The target is urease subunit gamma from Nitrososphaerota.

Target sequence: MIDIQIIIKGEKAQNSFSQKYYYPHESDEEIFFNSVQLVIARIEKKLKINLNEVLTIFLDFLVREHRKKRDIDEIKENLSKLLTHDQVLIGVPELVKKIEFSGRIDLNPKFTIVLNEPILIPEYIIKA

Starting nanobody, numbered sequentially along the chain: EVQLVESGGGLVQAGGSLRLSCVASGIDFTYARLAWYRQPPGNERDWVATITLSLTDYADSVKGRFTVSRDNAKNTLYLQMNSLEPEDTATYYCWDIFDKIWGQGTLVTVSS

Modelled complex:
């Protein structure tokens, strides 16, 4: 079960966006995971991805790591290292200055993760 | 539990080639951030290369000679080393950045 709200804030305060991801059963989750595979295929072909595709990748990573029982603080740290400017369409980093994930996965307690500037400049991928 | 096991090291003459492998277990390769490091005899570990979902980057000393790649179906990270030099002699380690796990290392010796 996936029940996550994503709130995005861009460079300007009026550039806010909210989206709910609600997949109560495994059959509902299959629709989401099929979309993930399409986005992964685009990334592997070195195509740049749009804002919705970025959210799809971040949510898939969050769900997988949370189901592995990885600590929330580690998930937050790793989310901020997942994608770089070279992987996204022009303007996407400016739309995604802040992301908040809130809700629950499976029968686990509710959580909140807030990321600031989660899309990295390529130089940060090297040594961390 | 995450484990990384390197292999493919050995003795090679200068100008030669080697391919190192790092087999991972207990890791989800989809989003893995993986790196090669090397430790020359009597020195610190040095970064060699990093690979993510679609991006690669290399230390200046190996650019154009080394290629990092991965096979997600085999959970295996590779380092193709061409035009080897005696200065490339080191123990080579794979590193999982997200899980913070090192492999045991594989020794590469490049003779002149």
């Amino acid at each position: 079960m996936i029940d996550i709200q994503i709130i995005i804030k861009g460079e300007k305060a009026q550039n806010s966006f909210s989206q709910k991801y609600y997949y109560p059963h495994e059959s509902d989750e299959e629709i989401f995971f099929n979309s993930v595979q399409l986005v992964i295929a685009r990334i592997e072909k070195k195509l740049k991805i749009n804002l919705n595709e970025v959210l799809t990748i971040f949510l898939d990573f969050l769900v997988r790591e949370h189901r592995k029982k990885r600590d929330i603080d580690e998930i937050k740290e790793n989310l901020s290292k997942l994608l770089t400017h070279d992987q996204v369409l022009i303007g996407v980093p400016e739309l995604v200055k802040k992301i908040e994930f809130s809700g629950r996965i499976d029968l686990n307690p509710k959580f909140t993760i807030v990321l600031n500037e989660p899309i990295l400049i390529p130089e940060y991928i090297i040594k961390a | 539990e995450v484990q990384l096991v390197e292999s493919g090291g050995g003795l090679v003459q200068a100008g030669g080639s080697l391919r190192l492998s790092c087999v991972a277990s207990g890791i989800d390769f989809t989003y893995a951030r993986l790196a090669w490091y090397r430790q020359p005899p009597g020195n610190e570990r040095d970064w060699v290369a990093t690979i993510t979902l679609s991006l690669t980057d290399y230390a200046d000393s190996v650019k154009g000679r080394f290629t990092v790649s991965r096979d997600n179906a085999k959970n295996t990270l590779y380092l193709q080393m061409n035009s080897l030099e005696p200065e490339d002699t080191a123990t080579y380690y794979c590193w999982d950045i997200f899980d913070k796990i090192w492999g045991q290392g594989t020794l590469v010796t490049v003779s002149s």

Every structure and binding outcome here comes from computation, and none from measurement.

## Positions 33, 98 and 99

If I swap the binder's arginine 33 to glutamine, phenylalanine 98 to leucine and aspartate 99 to threonine, does predicted binding go down? Yes, sharply, and no reliable pose emerges. Originally, Arg33 hydrogen-bonds to the target's backbone at Lys81 and Ile125, Phe98 rests against its Phe61, Asn78 and Lys81, and Asp99 pairs with its Arg70. No single swap can be blamed.

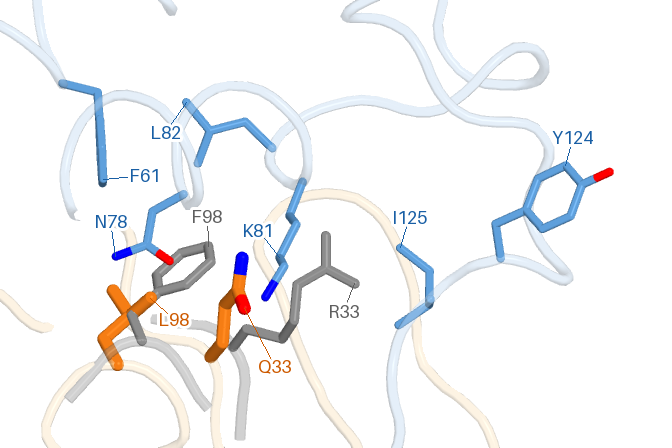
Phenylalanine 98 to leucine and arginine 33 to glutamine near Phe61, Lys81 and Ile125, with old side chains gray, new ones orange and target residues blue. The close-ups each come from a single predicted structure, whose polar contacts are dashed; the discussion ignores those that don't recur across predictions.

## Positions 53, 54 and 55

Is leucine 53 to glutamine, serine 54 to aspartate and leucine 55 to tyrosine better, worse or a tie? Much worse in the prediction, with placement uncertain. These CDR2 residues normally cover the target's Ile43 and Thr84, and greater polarity may suit the greasy isoleucine poorly.

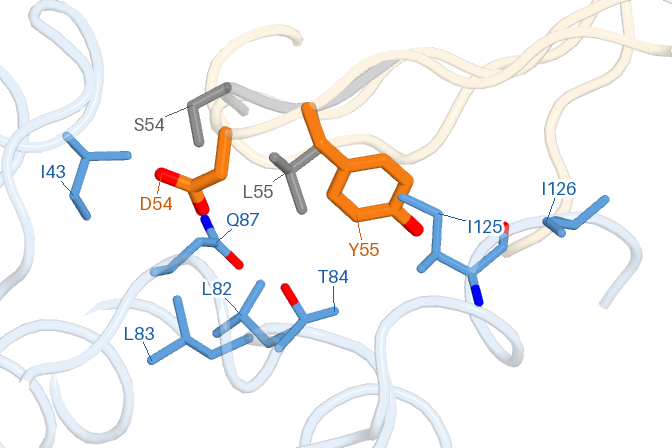
Leucine 55 to tyrosine and serine 54 to aspartate, overlaid on the earlier pose near the target's Ile43 and Thr84.

## Positions 28, 30, 31 and 57

Does a variant with aspartate 28 to glutamine, threonine 30 to aspartate, tyrosine 31 to arginine and aspartate 57 to isoleucine bind less well than the current lead? Yes, far less well by prediction, without a dependable pose. The binder's Tyr31 ordinarily nestles among the target's Ile57, Phe61, Arg64 and Leu82 and hydrogen-bonds to its Asp60. Arginine plausibly fits this largely nonpolar site badly.

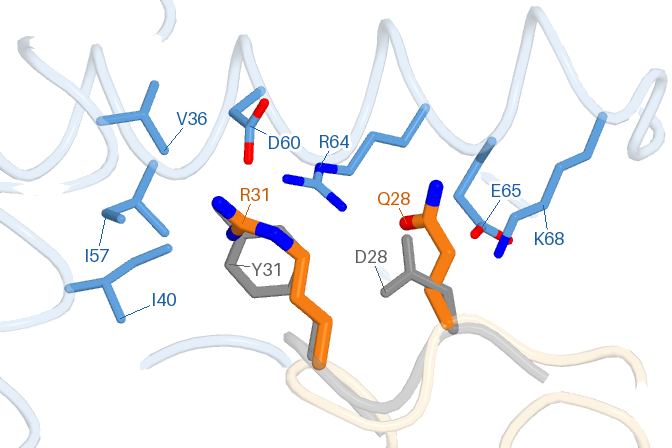
Tyrosine 31 to arginine and aspartate 28 to glutamine, overlaid on the earlier pose near the target's Ile57, Asp60 and Arg64.

## Positions 30, 33 and 55

Would ordering threonine 30 to glutamate, arginine 33 to tyrosine and leucine 55 to threonine give me a better binder? No, a much worse one is expected, and its pose is unresolved. The binder's Thr30 only grazes the target's Ile40 and Arg64, so disturbing the closer contacts at 33 and 55 may matter more.

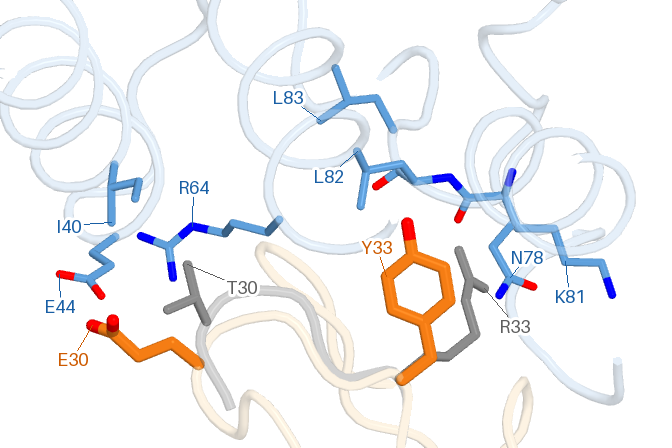
Arginine 33 to tyrosine and threonine 30 to glutamate, overlaid on the earlier pose near the target's Ile40 and Lys81.

## Positions 28, 53, 98 and 100

If I introduce aspartate 28 to glutamate, leucine 53 to aspartate, phenylalanine 98 to leucine and lysine 100 to leucine, does modelled binding drop? Yes, steeply, leaving no trustworthy pose. The swaps remove the binder's salt bridge to the target's Glu77 and put a charge where Leu53 meets the target's Ile43. Either could contribute.

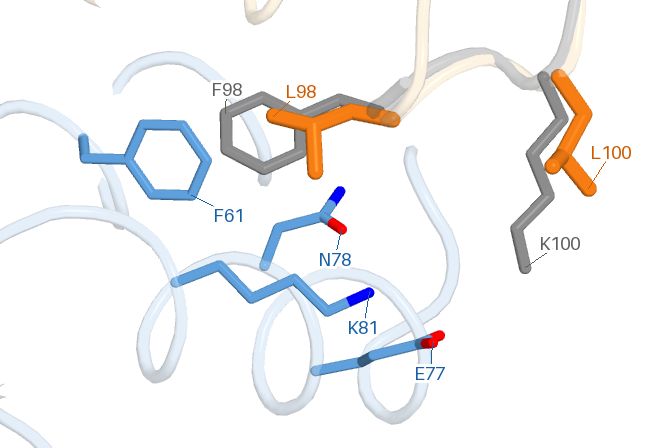
Phenylalanine 98 to leucine and lysine 100 to leucine, overlaid on the earlier pose near the target's Phe61 and Glu77.

## Positions 30, 31 and 98

How should I tag threonine 30 to tryptophan, tyrosine 31 to tryptophan and phenylalanine 98 to threonine? Far worse, as computed, with no convincing placement. Both original rings touch the target's Phe61. Paired tryptophans may crowd CDR1, while threonine offers little surface in CDR3.

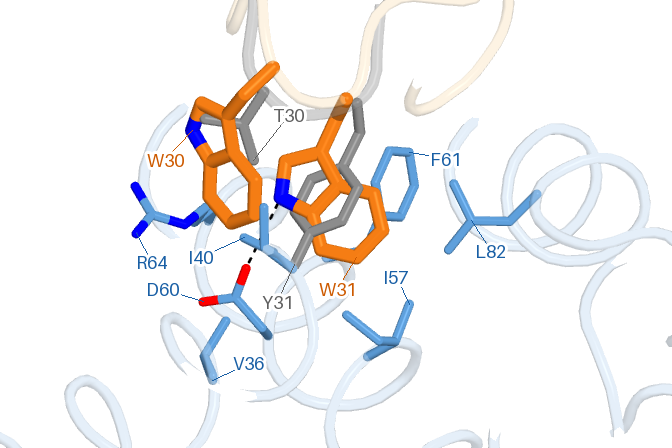
Tyrosine 31 to tryptophan and threonine 30 to tryptophan near the target's Ile40, Asp60 and Phe61.

## Position 98

Does phenylalanine 98 to leucine alone bind less well than the current lead? No, about as well in the model, and it is not kept. Leucine gives up the target's Phe61 and Lys81, retains its Asn78 and adds a backbone hydrogen bond to its Arg70. This swap alone therefore seems insufficient to explain the earlier collapses.

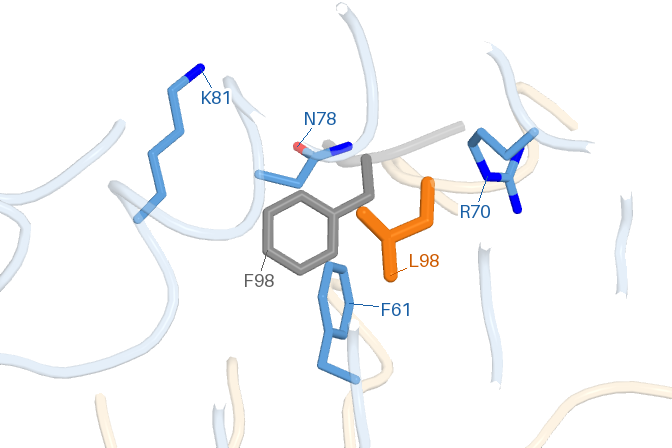
Phenylalanine 98 to leucine near the target's Phe61, Arg70 and Asn78.

## Position 57

Would ordering aspartate 57 to tyrosine give me a better binder? Yes, the prediction improves, making this the current lead. The aspartate touches the target's Ile126, whereas the ring also reaches its Pro122. An aromatic face probably suits these nonpolar residues better than a charge does.

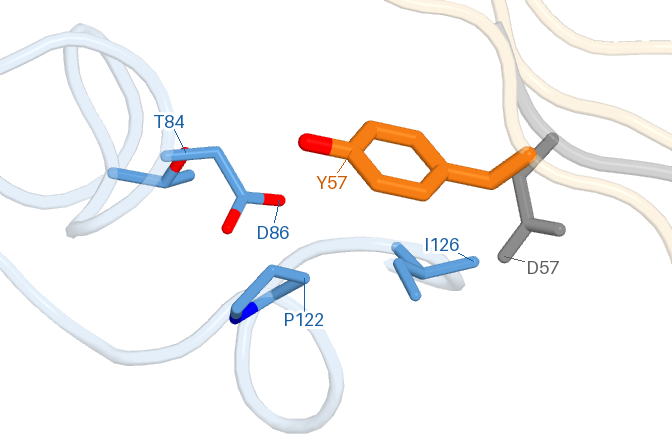
Aspartate 57 to tyrosine near the target's Pro122 and Ile126.

## Position 55

If I swap leucine 55 to arginine, does predicted binding go down? No, it holds steady, and the lead stays. Both side chains lie against the target's Asp86 and Gln87. Arginine adds a salt bridge and a backbone hydrogen bond with that aspartate, perhaps gaining little because water competes for such partners.

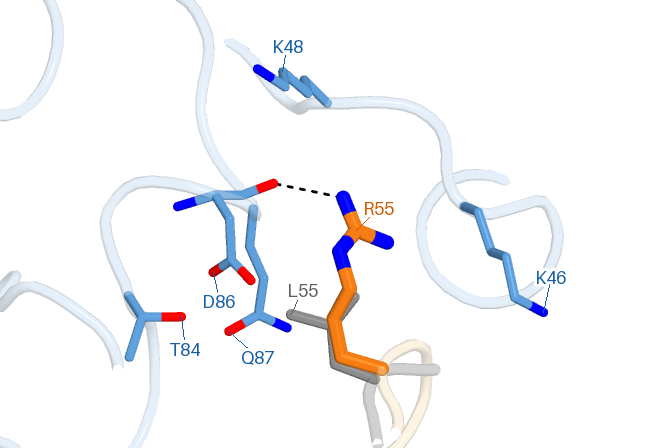
Leucine 55 to arginine near the target's Asp86 and Gln87.

## Positions 33, 54 and 97

Is arginine 33 to asparagine, serine 54 to glycine and isoleucine 97 to aspartate better, worse or a tie? Far better by prediction, and all are carried forward. The binder's Asp97 trades contact with the target's Ala128 for a salt bridge to its Lys81. Asn33 hydrogen-bonds to the target's Ile125 backbone instead of Lys81's, and Gly54 keeps a backbone bond to its Lys46 while releasing its Ile43 and Glu44. Removing a positive charge and adding a negative one near the target's Lys81 may help, though no swap is isolated.

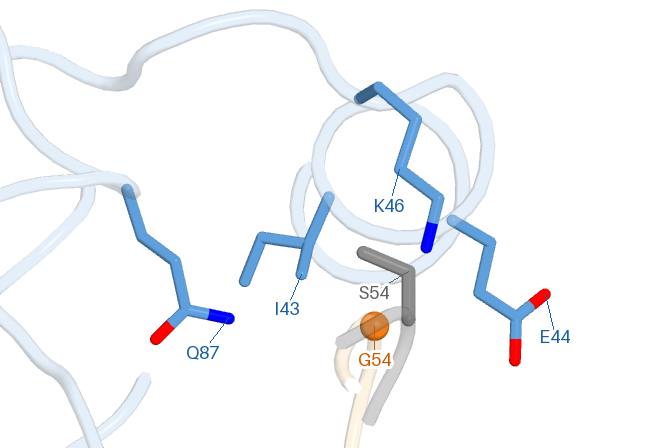
Serine 54 to glycine near the target's Ile43, Glu44 and Lys46.

## Position 99

Does aspartate 99 to asparagine bind less well than the current lead? No, computed binding is about equal, so the lead stands. A salt bridge to the target's Arg70 becomes a hydrogen bond, suggesting that the charge is dispensable.

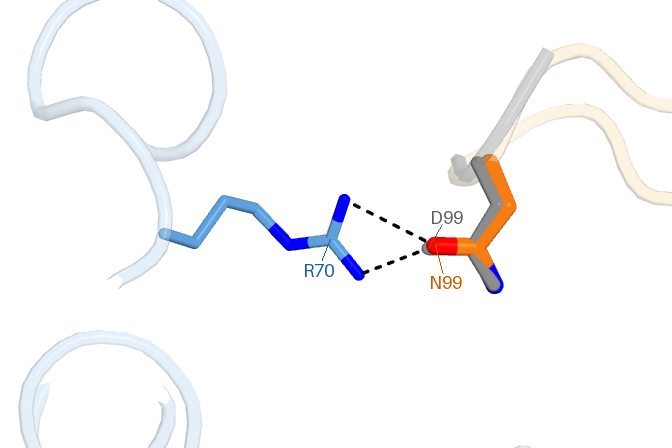
Aspartate 99 to asparagine beside the target's Arg70.

## Position 28

Would ordering aspartate 28 to threonine give me a better binder? No, an equivalent one is predicted, and the lead is unchanged. Salt bridges to the target's Arg64 and Lys68 give way to packing against its Arg64 and hydrogen bonds with its Glu65 and Lys68, apparently an even trade.

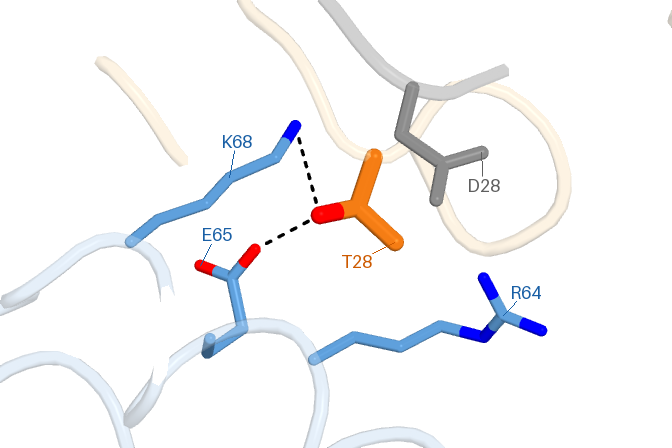
Aspartate 28 to threonine near the target's Arg64, Glu65 and Lys68.

## Positions 28, 52, 55 and 99

If I combine aspartate 28 to threonine, threonine 52 to glycine, leucine 55 to arginine and aspartate 99 to asparagine, does predicted binding fall? No, it rises, and this variant becomes the current lead. The binder's Thr28 and Asn99 hydrogen-bond to the target's Glu65 and Arg70. Arg55 preserves leucine's contacts and now hydrogen-bonds to the target's Gln87 and its backbone at Lys81 and Leu82. Gly52 makes no lasting contact, but shedding a threonine that only brushes the target's Ile125 may make room for the arginine. The glycine swap is never tested alone, so this remains an inference.

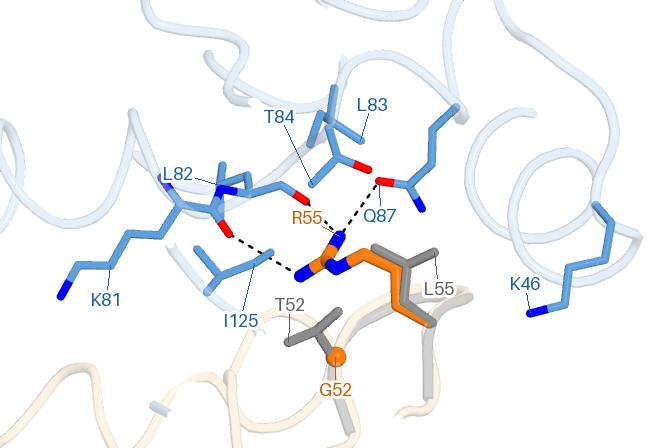
Leucine 55 to arginine and threonine 52 to glycine near the target's Lys81, Leu82, Gln87 and Ile125.

## Positions 53, 98 and 99

Which tag fits leucine 53 to tryptophan, phenylalanine 98 to lysine and asparagine 99 to serine? Worse, by a wide predicted margin. The binder's Trp53 spreads beyond the target's Ile43 to its Ile40, Ile57 and Leu83. However, Lys98 loses the target's Lys81 and Leu82, and Ser99 lets go of its Arg70. Extra nonpolar contact apparently cannot compensate.

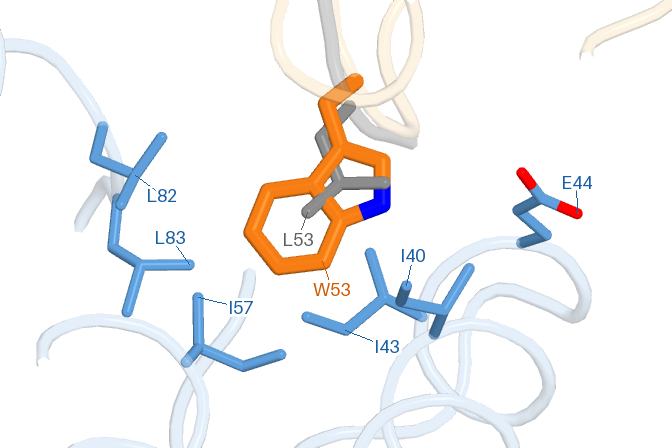
Leucine 53 to tryptophan near the target's Ile40, Ile43, Ile57 and Leu83.

## Positions 27, 28, 31 and 54

Does isoleucine 27 to valine, threonine 28 to proline, tyrosine 31 to glycine and glycine 54 to glutamate bind less well than the current lead? Yes, far less well in the model, which cannot place it reliably. Removing the binder's Tyr31 ring would empty the site by the target's Ile57, Phe61 and Leu82, and proline could distort CDR1.

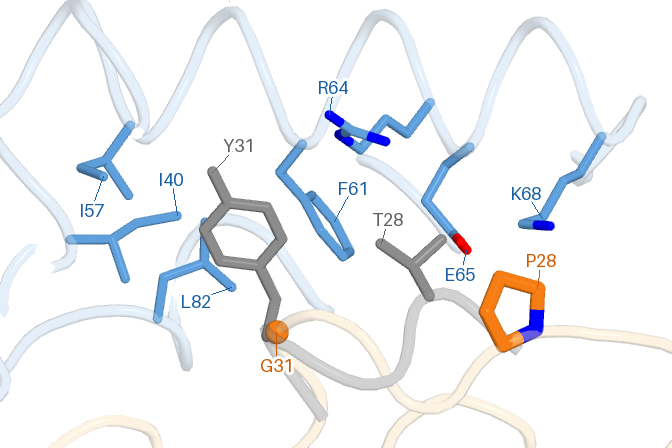
Tyrosine 31 to glycine and threonine 28 to proline, overlaid on the earlier pose near the target's Ile57, Phe61 and Arg64.

## Positions 28, 31, 57 and 99

Would ordering threonine 28 to aspartate, tyrosine 31 to histidine, tyrosine 57 to asparagine and asparagine 99 to aspartate give me a better binder? No, a far worse one is expected. The binder's His31 still bonds to the target's Asp60 but loses its Ile57 and Leu82, while Asn57 abandons its Pro122 and Ile126. Asp99 regains its salt bridge and Asp28 makes only glancing contact. Lost nonpolar packing is a likely cost.

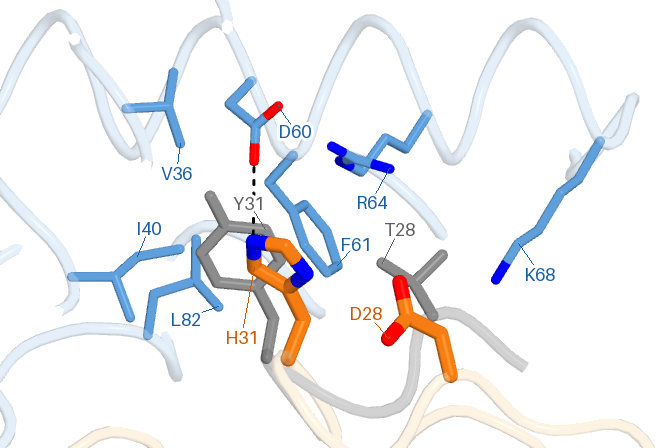
Tyrosine 31 to histidine and threonine 28 to aspartate near the target's Asp60, Phe61 and Arg64.

## Positions 27, 97 and 99

If I introduce isoleucine 27 to histidine, aspartate 97 to valine and asparagine 99 to tryptophan, does computed binding go down? Yes, heavily. The binder's position 27 stays peripheral, and Trp99 exchanges a hydrogen bond to the target's Arg70 for packing among charged residues. Val97 keeps the target's Ala128 but forfeits the salt bridge to its Lys81, hinting again that this pairing matters.

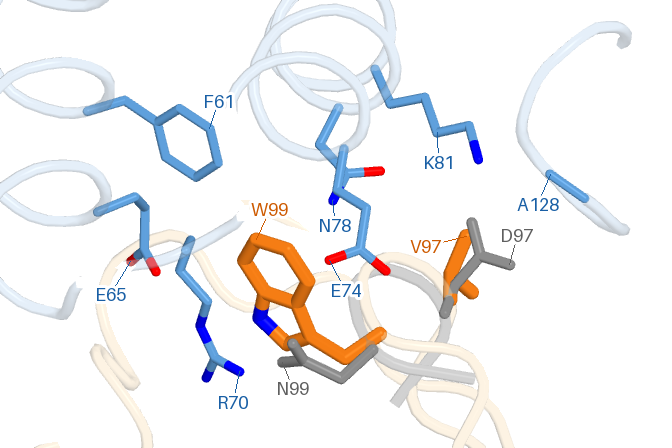
Asparagine 99 to tryptophan and aspartate 97 to valine near the target's Arg70, Lys81 and Ala128.

## Positions 28, 53 and 95

Is threonine 28 to tyrosine, leucine 53 to tryptophan and tryptophan 95 to tyrosine better, worse or a tie? Much worse, according to the prediction. The binder's Trp53 again covers more nonpolar surface, but Tyr28 loses the bond to the target's Glu65 and Tyr95 leaves its Ala128. Hydrogen bonds from the binder's Gly26, Asn33 and Arg55 also go, perhaps because the added bulk shifts the fit.

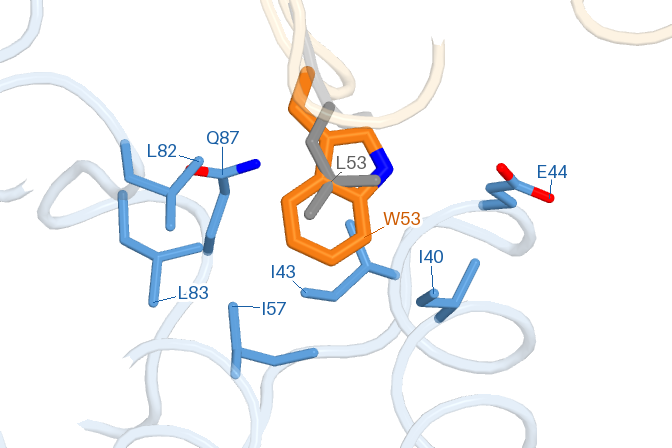
Leucine 53 to tryptophan near the target's Ile40, Ile43, Leu83 and Gln87.

## Positions 28, 31, 53 and 98

Does threonine 28 to phenylalanine, tyrosine 31 to asparagine, leucine 53 to aspartate and phenylalanine 98 to histidine bind less well than the current lead? Yes, predicted binding is far weaker and the pose uncertain. The side chains covering the target's Ile43, Phe61 and Leu82 all become more polar, which probably undermines their packing.

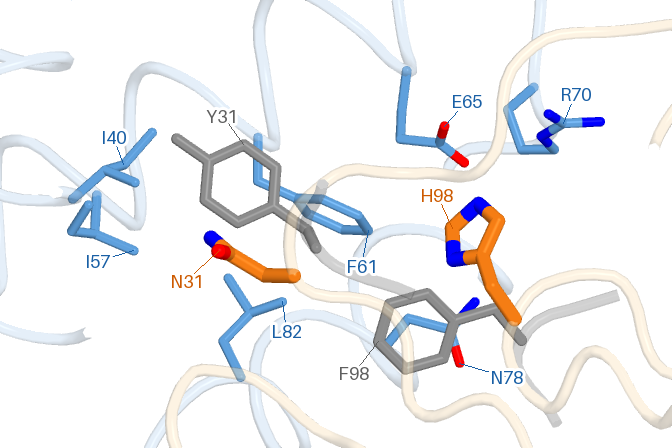
Tyrosine 31 to asparagine and phenylalanine 98 to histidine, overlaid on the earlier pose near the target's Phe61, Asn78 and Leu82.

## What the predictions favor

The best design carries Thr28, Asn33, Gly52, Gly54, Arg55, Tyr57, Asp97 and Asn99. It has a confidently modelled interface and is predicted to bind far better than the start.

Final sequence: EVQLVESGGGLVQAGGSLRLSCVASGITFTYANLAWYRQPPGNERDWVATIGLGRTYYADSVKGRFTVSRDNAKNTLYLQMNSLEPEDTATYYCWDDFNKIWGQGTLVTVSS

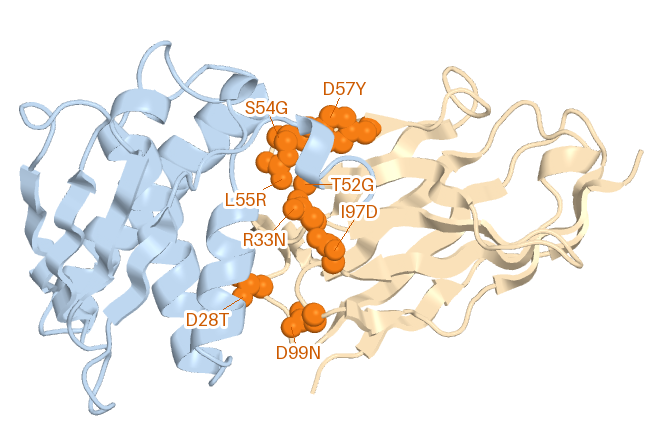
The whole final complex, with the target pale blue, the binder pale orange and side chains that differ from the start as orange spheres.

The predictions favor nonpolar cover for the target's nonpolar patches: binder Tyr31 against Ile57, Phe61 and Leu82, with a hydrogen bond to Asp60, binder Leu53 on Ile43, and binder Tyr57 on Pro122 and Ile126. Position 98 suits phenylalanine, though leucine is tolerated in the starting design.

Around the target's Lys81, they favor an acid at binder position 97, asparagine at 33 and arginine at 55, alongside glycines at 52 and 54, all supported only in combination. Neutral polar side chains suffice at 28 and 99.

They discourage replacing Tyr31, putting polar side chains or tryptophan at 53, and giving up the acid at 97, although each warning comes from variants with several swaps.